Interviewer: A loop proline, met by both antibody chains, anchors this site on the target, a prokaryotic-type class I peptide chain release factors domain-containing protein from Rhabditida.

The target sequence is: MILKWAMFRRTFATPKQKLKGYKFPEVKKDDCEQKYISGWGPGGQKVNTAQNAVQLTHRPTGTVVKVHESRLLPKNIEIAFDRMKFVLDRQINGENCYEEQLKRLQQAKEVKANKKRDQARREKEVFKKELEEKNIEE

The starting antibody Fv is: VH: QVQLVQSGAEVKKPGASVKVSCKAFGYTFTDHAMHWVRQAPGQGLEWVGWIRPNPGATNYAQKFQGRVTMTRDTSISTAYMELSRLRSDDTAVYYCARNKFGRRIDNAFDYWGQGTMVTVSS VL: DIQMTQSPSSVSASVGDRVTIACRASQSVTSYFNWYQQRPGKAPQLLIYAINNLQSGVPSRFSGSGSGTDFTLTINSLQPEDFATYYCQQGADIPFTFGGGTKLEIK

Modelled complex:
Amino acid sequence: MILKWAMFRRTFATPKQKLKGYKFPEVKKDDCEQKYISGWGPGGQKVNTAQNAVQLTHRPTGTVVKVHESRLLPKNIEIAFDRMKFVLDRQINGENCYEEQLKRLQQAKEVKANKKRDQARREKEVFKKELEEKNIEE
Amino acid sequence: QVQLVQSGAEVKKPGASVKVSCKAFGYTFTDHAMHWVRQAPGQGLEWVGWIRPNPGATNYAQKFQGRVTMTRDTSISTAYMELSRLRSDDTAVYYCARNKFGRRIDNAFDYWGQGTMVTVSS
Amino acid sequence: DIQMTQSPSSVSASVGDRVTIACRASQSVTSYFNWYQQRPGKAPQLLIYAINNLQSGVPSRFSGSGSGTDFTLTINSLQPEDFATYYCQQGADIPFTFGGGTKLEIK
């Protein structure tokens, strides 16, 4: 019963659930420099003088991210550290990074779903032809 | 065993370019960043930049930005450093050096190539 | 840029002596601090990484200590093969920088 339940869960796990144990590179606050900057509006013109955009530099790698997705500076800081985690993961792990593994799992799921739909379509066509042939012989 | 083997010495005139190769043996080339470090005659060590062979990301010391290009060919486990617009003060031994840790953010260099002397003279 | 200042620039010592080499960073490098040995005409070799961890194959007579900005390499009971130039290096902030070197010579 317990084994059957565990196998059932794996069968229905989403790509993100399959990657739940993934280990990202650690982004230490002490390794980063934060600068608060003015954002840009459409057309490249500065839209305000408030410094609510964040430039985050990860000093050991030299990696820089800029975030201006919220009006709130604390939220942009949170987003910047999260984004840095993903950028560093890609730089360090390449094809084995989280985003690439997720992409491969999503693609495999789509291929399997397409095969299932194509098989169902073919089976429906065969059944339909058998019905038509049966009516003709009558 | 890990080994880095570099291309031979080069003599260049000011304004020319040089491309140094570094072939890696004994480990999975794409798992570790490769650093380039130079040493002018009788002088200390100067970091030039790094390349991560997968996905090919690079970072250069600001001093070399615009003059250095680091590339790699993963099919032959080889890293390259090209330095353009050479000056006499670029005369140095150029080393490739492997980052010790592949999956950690750490910048210790555990294995070094034998060095490539680049001499720039008029 | 983080400046790495080594002292002394040279030291003369005898086989069996205990030698201490200091390195000071102009700002904190946390644990991103390493030591290298370079013999004449050869490439540098990693001795100690992350302040106090011996690289594989390095004899236990070598040790590292320090924190933040002040670091020390200690060689207990010098051997003939230890006469070389030693460099400290920070890996905390690009560009990564090395100390000016300490040449250890036989007395």

How should I read the comparisons?

Designer: Every structure and binding outcome here comes from computation, not experiment. Numbering is sequential along each chain, and binder residues are marked VH or VL. Each variant is compared with the parent sequence, the best design so far.

Interviewer: What does VH R52S, in CDR-H2, do?

Designer: It is predicted to weaken binding greatly. The arginine lies against target Q91 and I92, and serine yields no reliable model of the complex. It is probably too short to cover that helical patch.

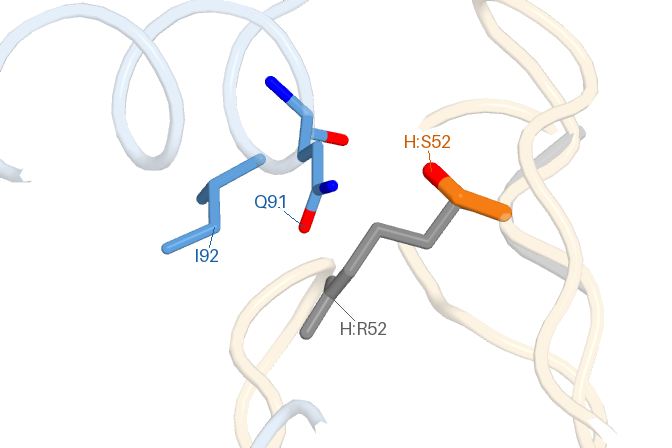
VH R52S is overlaid on the parent pose near target Q91 and I92, with the old side chain gray, the new one orange and target residues blue. In every panel, a dashed line is a polar contact in that particular model; the text follows the consensus of the predictions, so the two can differ.

Interviewer: And VH W50L with VH R52Y, in the same loop?

Designer: That variant ranks far lower. The tryptophan rests on target T61 and the arginine on Q91 and I92. With both replaced, the binder cannot be placed confidently, and their effects cannot be separated.

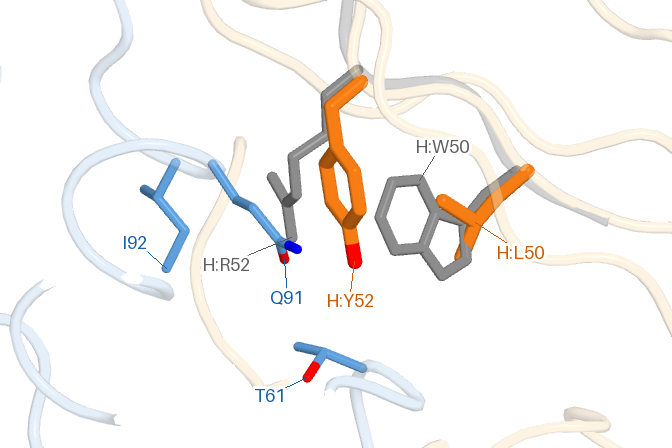
VH W50L and R52Y are overlaid on the parent pose beside target T61, Q91 and I92.

Interviewer: What about VH I105F, in CDR-H3?

Designer: It is predicted to improve binding and is carried forward. Isoleucine touches target H58, P60 and I92. Phenylalanine keeps H58 and I92 and reaches P25, T61 and L88, suggesting that the ring fills this largely nonpolar patch better.

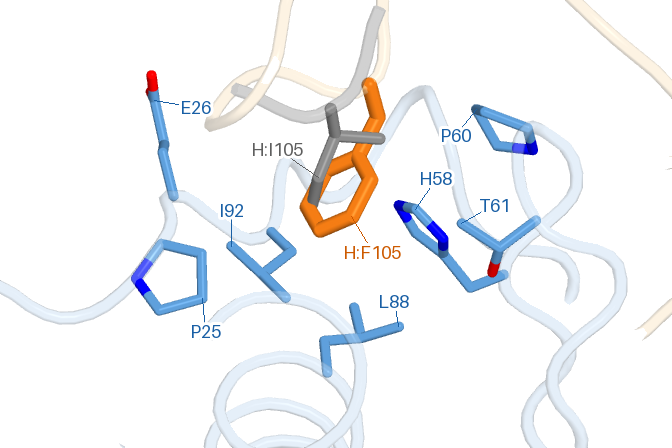
VH I105F is shown among target P25, H58, P60, T61, L88 and I92.

Interviewer: Suppose VH F105R is paired with VL F96N, in CDR-L3?

Designer: Predicted binding weakens sharply. The ring near target L88 and I92 goes, as does the one against P60, and no dependable pose emerges. Burying a charge there may be costly, but either substitution could be responsible.

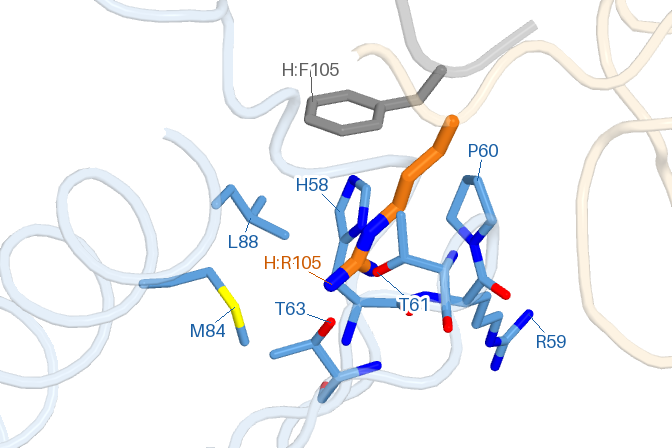
VH F105R is overlaid on the parent pose near target H58, P60, T61 and L88.

Interviewer: How does VL T30R, in CDR-L1, fare with VL F96T?

Designer: The pair ranks higher, giving a new parent sequence. VL T30 has no stable contact, whereas arginine lies against target D30 and forms a salt bridge with D31, despite the positive R59 nearby. VL T96 gives up the contact with target P60, but VL I94 picks it up, and VL D93 gains a salt bridge to target R59. Charge pairing plausibly helps, though neither substitution is isolated.

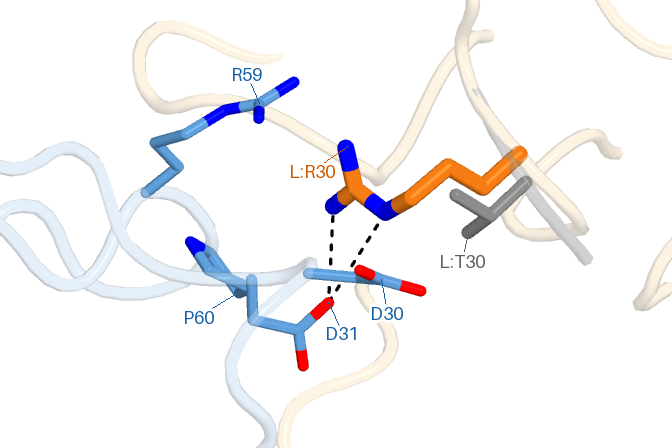
VL T30R is shown with target D30, D31, R59 and P60.

Interviewer: What happens with VL R30Y?

Designer: It is predicted to impair binding severely, leaving no trustworthy pose. Tyrosine cannot replace the salt bridge to target D31, and its ring may fit poorly where the smaller threonine is accommodated.

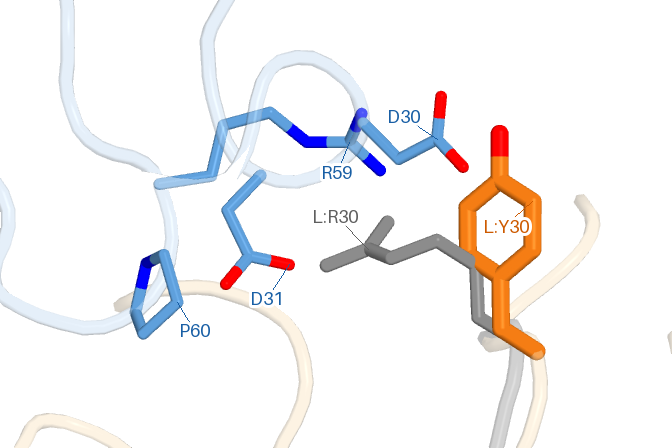
VL R30Y is overlaid on the parent pose near target D30, D31, R59 and P60.

Interviewer: And VH A57L, in CDR-H2?

Designer: The ranking hardly moves, so alanine stays. Leucine leans on target Q91, which alanine only grazes, while VH P55 loses touch with target G94. The two changes may offset each other.

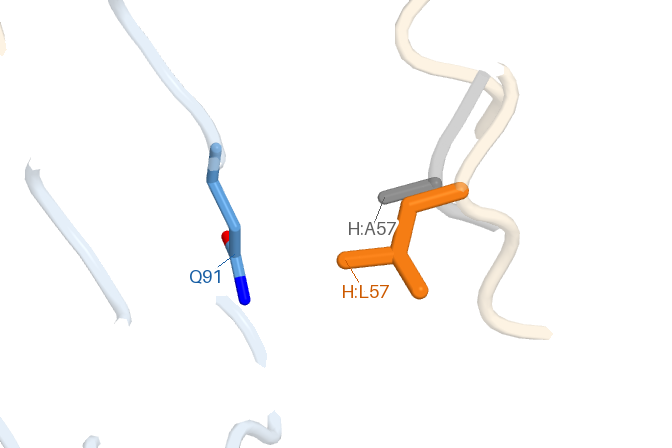
VH A57L is shown beside target Q91.

Interviewer: What about VH N54A in CDR-H2 with VH R103Y in CDR-H3?

Designer: Together they rank much lower. Arginine's hydrogen bonds to target N93 and the K23 backbone give way to tyrosine packing against Q91 and I92. VH position 54 only brushes the target either way, and contacts with target G94 and P60 disappear elsewhere. The lost hydrogen bonds may matter, but neither substitution is tested alone.

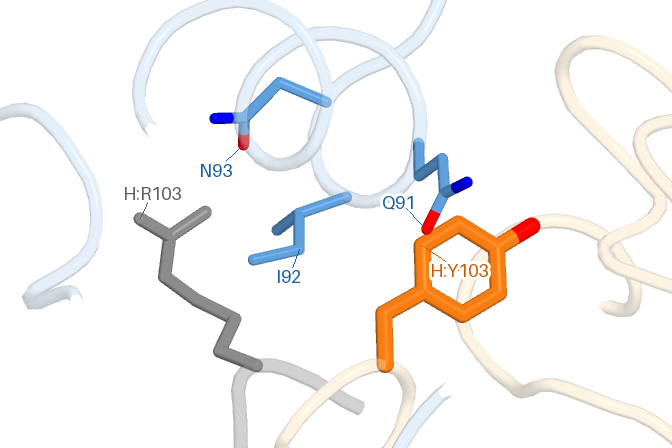
VH R103Y is shown near target Q91, I92 and N93, with the parent overlaid on the variant's pose.

Interviewer: What does VH P55S do in CDR-H2?

Designer: It is predicted to strengthen binding and joins the parent sequence. Proline rests against target R90, Q91 and G94; serine stays against Q91 and hydrogen bonds to its backbone. Neighboring VH N54 gains bonds to the backbone of target I92 and N93, although VH R103 loses its bond to target N93. Removing proline may let the loop settle against the helix end.

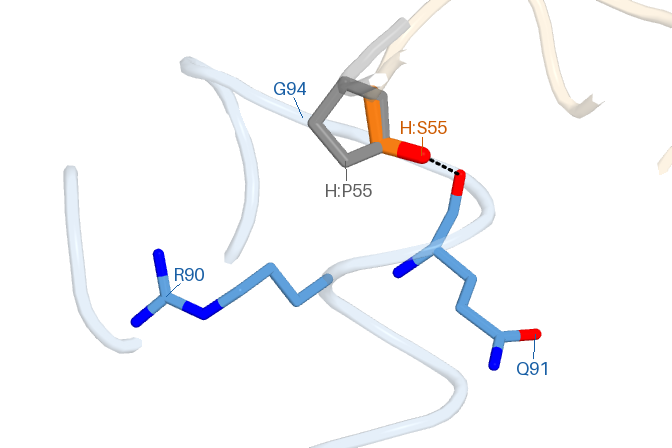
VH P55S is shown with target R90, Q91 and G94.

Interviewer: And VH N107Y, in CDR-H3?

Designer: Modelled binding is greatly impaired. Both residues hydrogen bond to the backbone of target P60, but VH W50 loses its hold on target T61, and VH N54 its bond to target N93. VH R103 gains contacts with target I92 and N93, apparently without compensating. The bulkier ring may shift the interface.

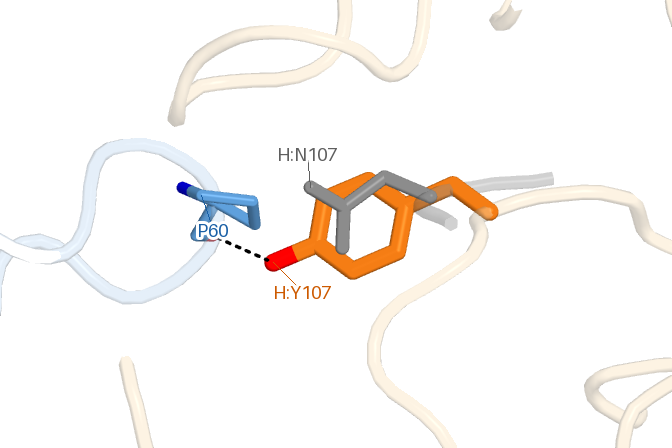
VH N107Y is shown beside target P60.

Interviewer: How about VL A92W with VL I94V, both in CDR-L3?

Designer: This variant ranks far lower. Tryptophan covers target D30, D31 and R59, where alanine only skims R59 and P60. However, valine lacks isoleucine's backbone bond to target R59 and its contact with P60, and VL R30 loses its salt bridge. Those losses probably outweigh the added packing, whichever substitution causes them.

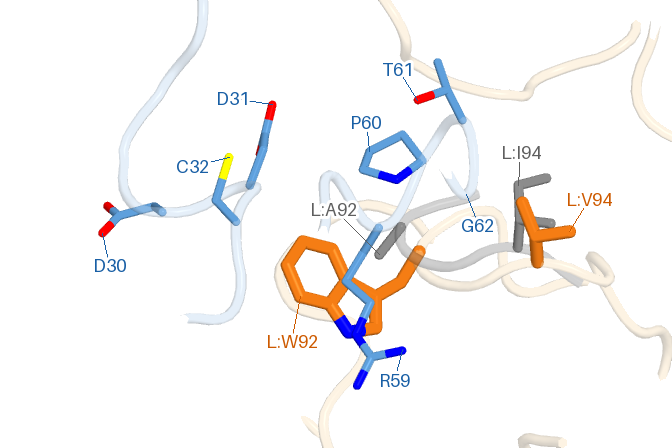
VL A92W and I94V are shown with target D30, D31, R59, P60, T61 and G62.

Interviewer: What comes of VH A57T?

Designer: Predicted binding is essentially unchanged, and the parent sequence stands. Alanine now sits against target Q91, and threonine does the same without adding a hydrogen bond.

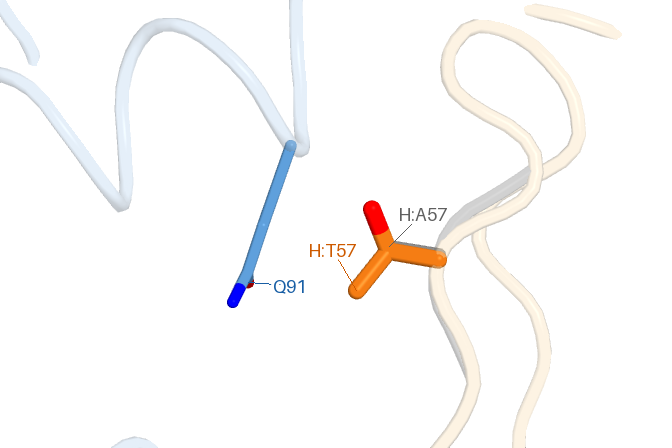
VH A57T is shown beside target Q91.

Interviewer: And VL A92E?

Designer: It is predicted to weaken binding. Glutamate turns a glancing contact with target R59 into a salt bridge, and VH R103 regains its bond to target N93. These contacts do not explain the drop.

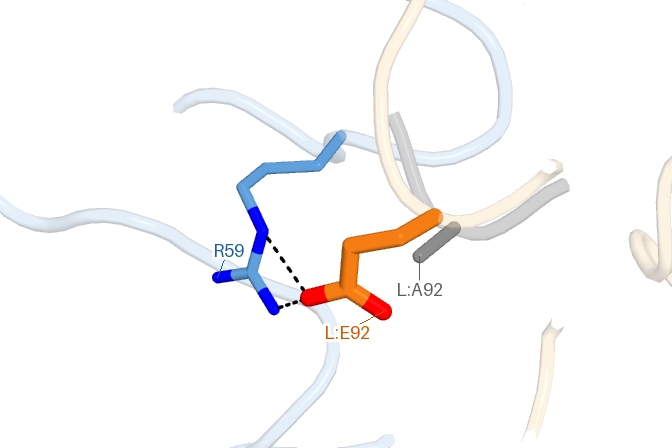
VL A92E is shown beside target R59.

Interviewer: What about VL A92Y?

Designer: It ranks about level and is not kept. Unlike alanine, tyrosine lies firmly against target R59 and bonds to the D30 backbone, while VL R30 gains a salt bridge to target D30. The extra contacts bring no evident benefit.

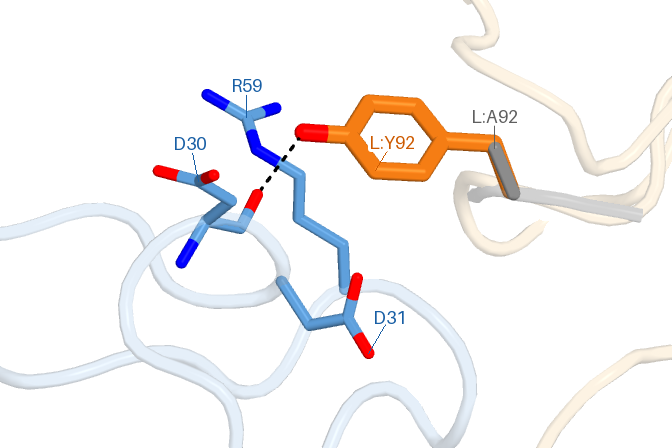
VL A92Y is shown with target D30, D31 and R59.

Interviewer: Which design is best overall?

Designer: The one carrying VH P55S and I105F with VL T30R and F96T. It ranks far higher than the start, and its interface is confidently predicted.

Its sequence is: VH: QVQLVQSGAEVKKPGASVKVSCKAFGYTFTDHAMHWVRQAPGQGLEWVGWIRPNSGATNYAQKFQGRVTMTRDTSISTAYMELSRLRSDDTAVYYCARNKFGRRFDNAFDYWGQGTMVTVSS VL: DIQMTQSPSSVSASVGDRVTIACRASQSVRSYFNWYQQRPGKAPQLLIYAINNLQSGVPSRFSGSGSGTDFTLTINSLQPEDFATYYCQQGADIPTTFGGGTKLEIK

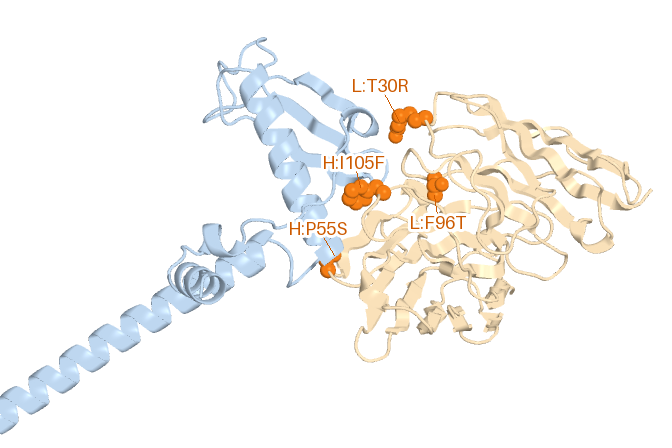
The whole complex shows the target pale blue, the binder pale orange and the side chains that differ from the start as orange spheres.

Interviewer: So what does this target want from a binder?

Designer: The predictions favor phenylalanine at VH 105 for the patch around target P25, L88 and I92. At the helix end spanning target Q91 to N93, they favor a long arginine at VH 52 and a small, hydrogen-bonding serine at VH 55 beside VH N54. Facing acidic target D31, they prefer arginine at VL 30, here accompanied by VL T96.

They also favor preserving the grip on target R59 to T61, through VL D93's salt bridge and bonds to the target backbone from VH W50, VH N59, VH N107 and VL I94. VH 57 tolerates change without gain. The predictions argue against serine at VH 52, tyrosine at VH 107 or VL 30, glutamate at VL 92, and added bulk that costs existing polar contacts.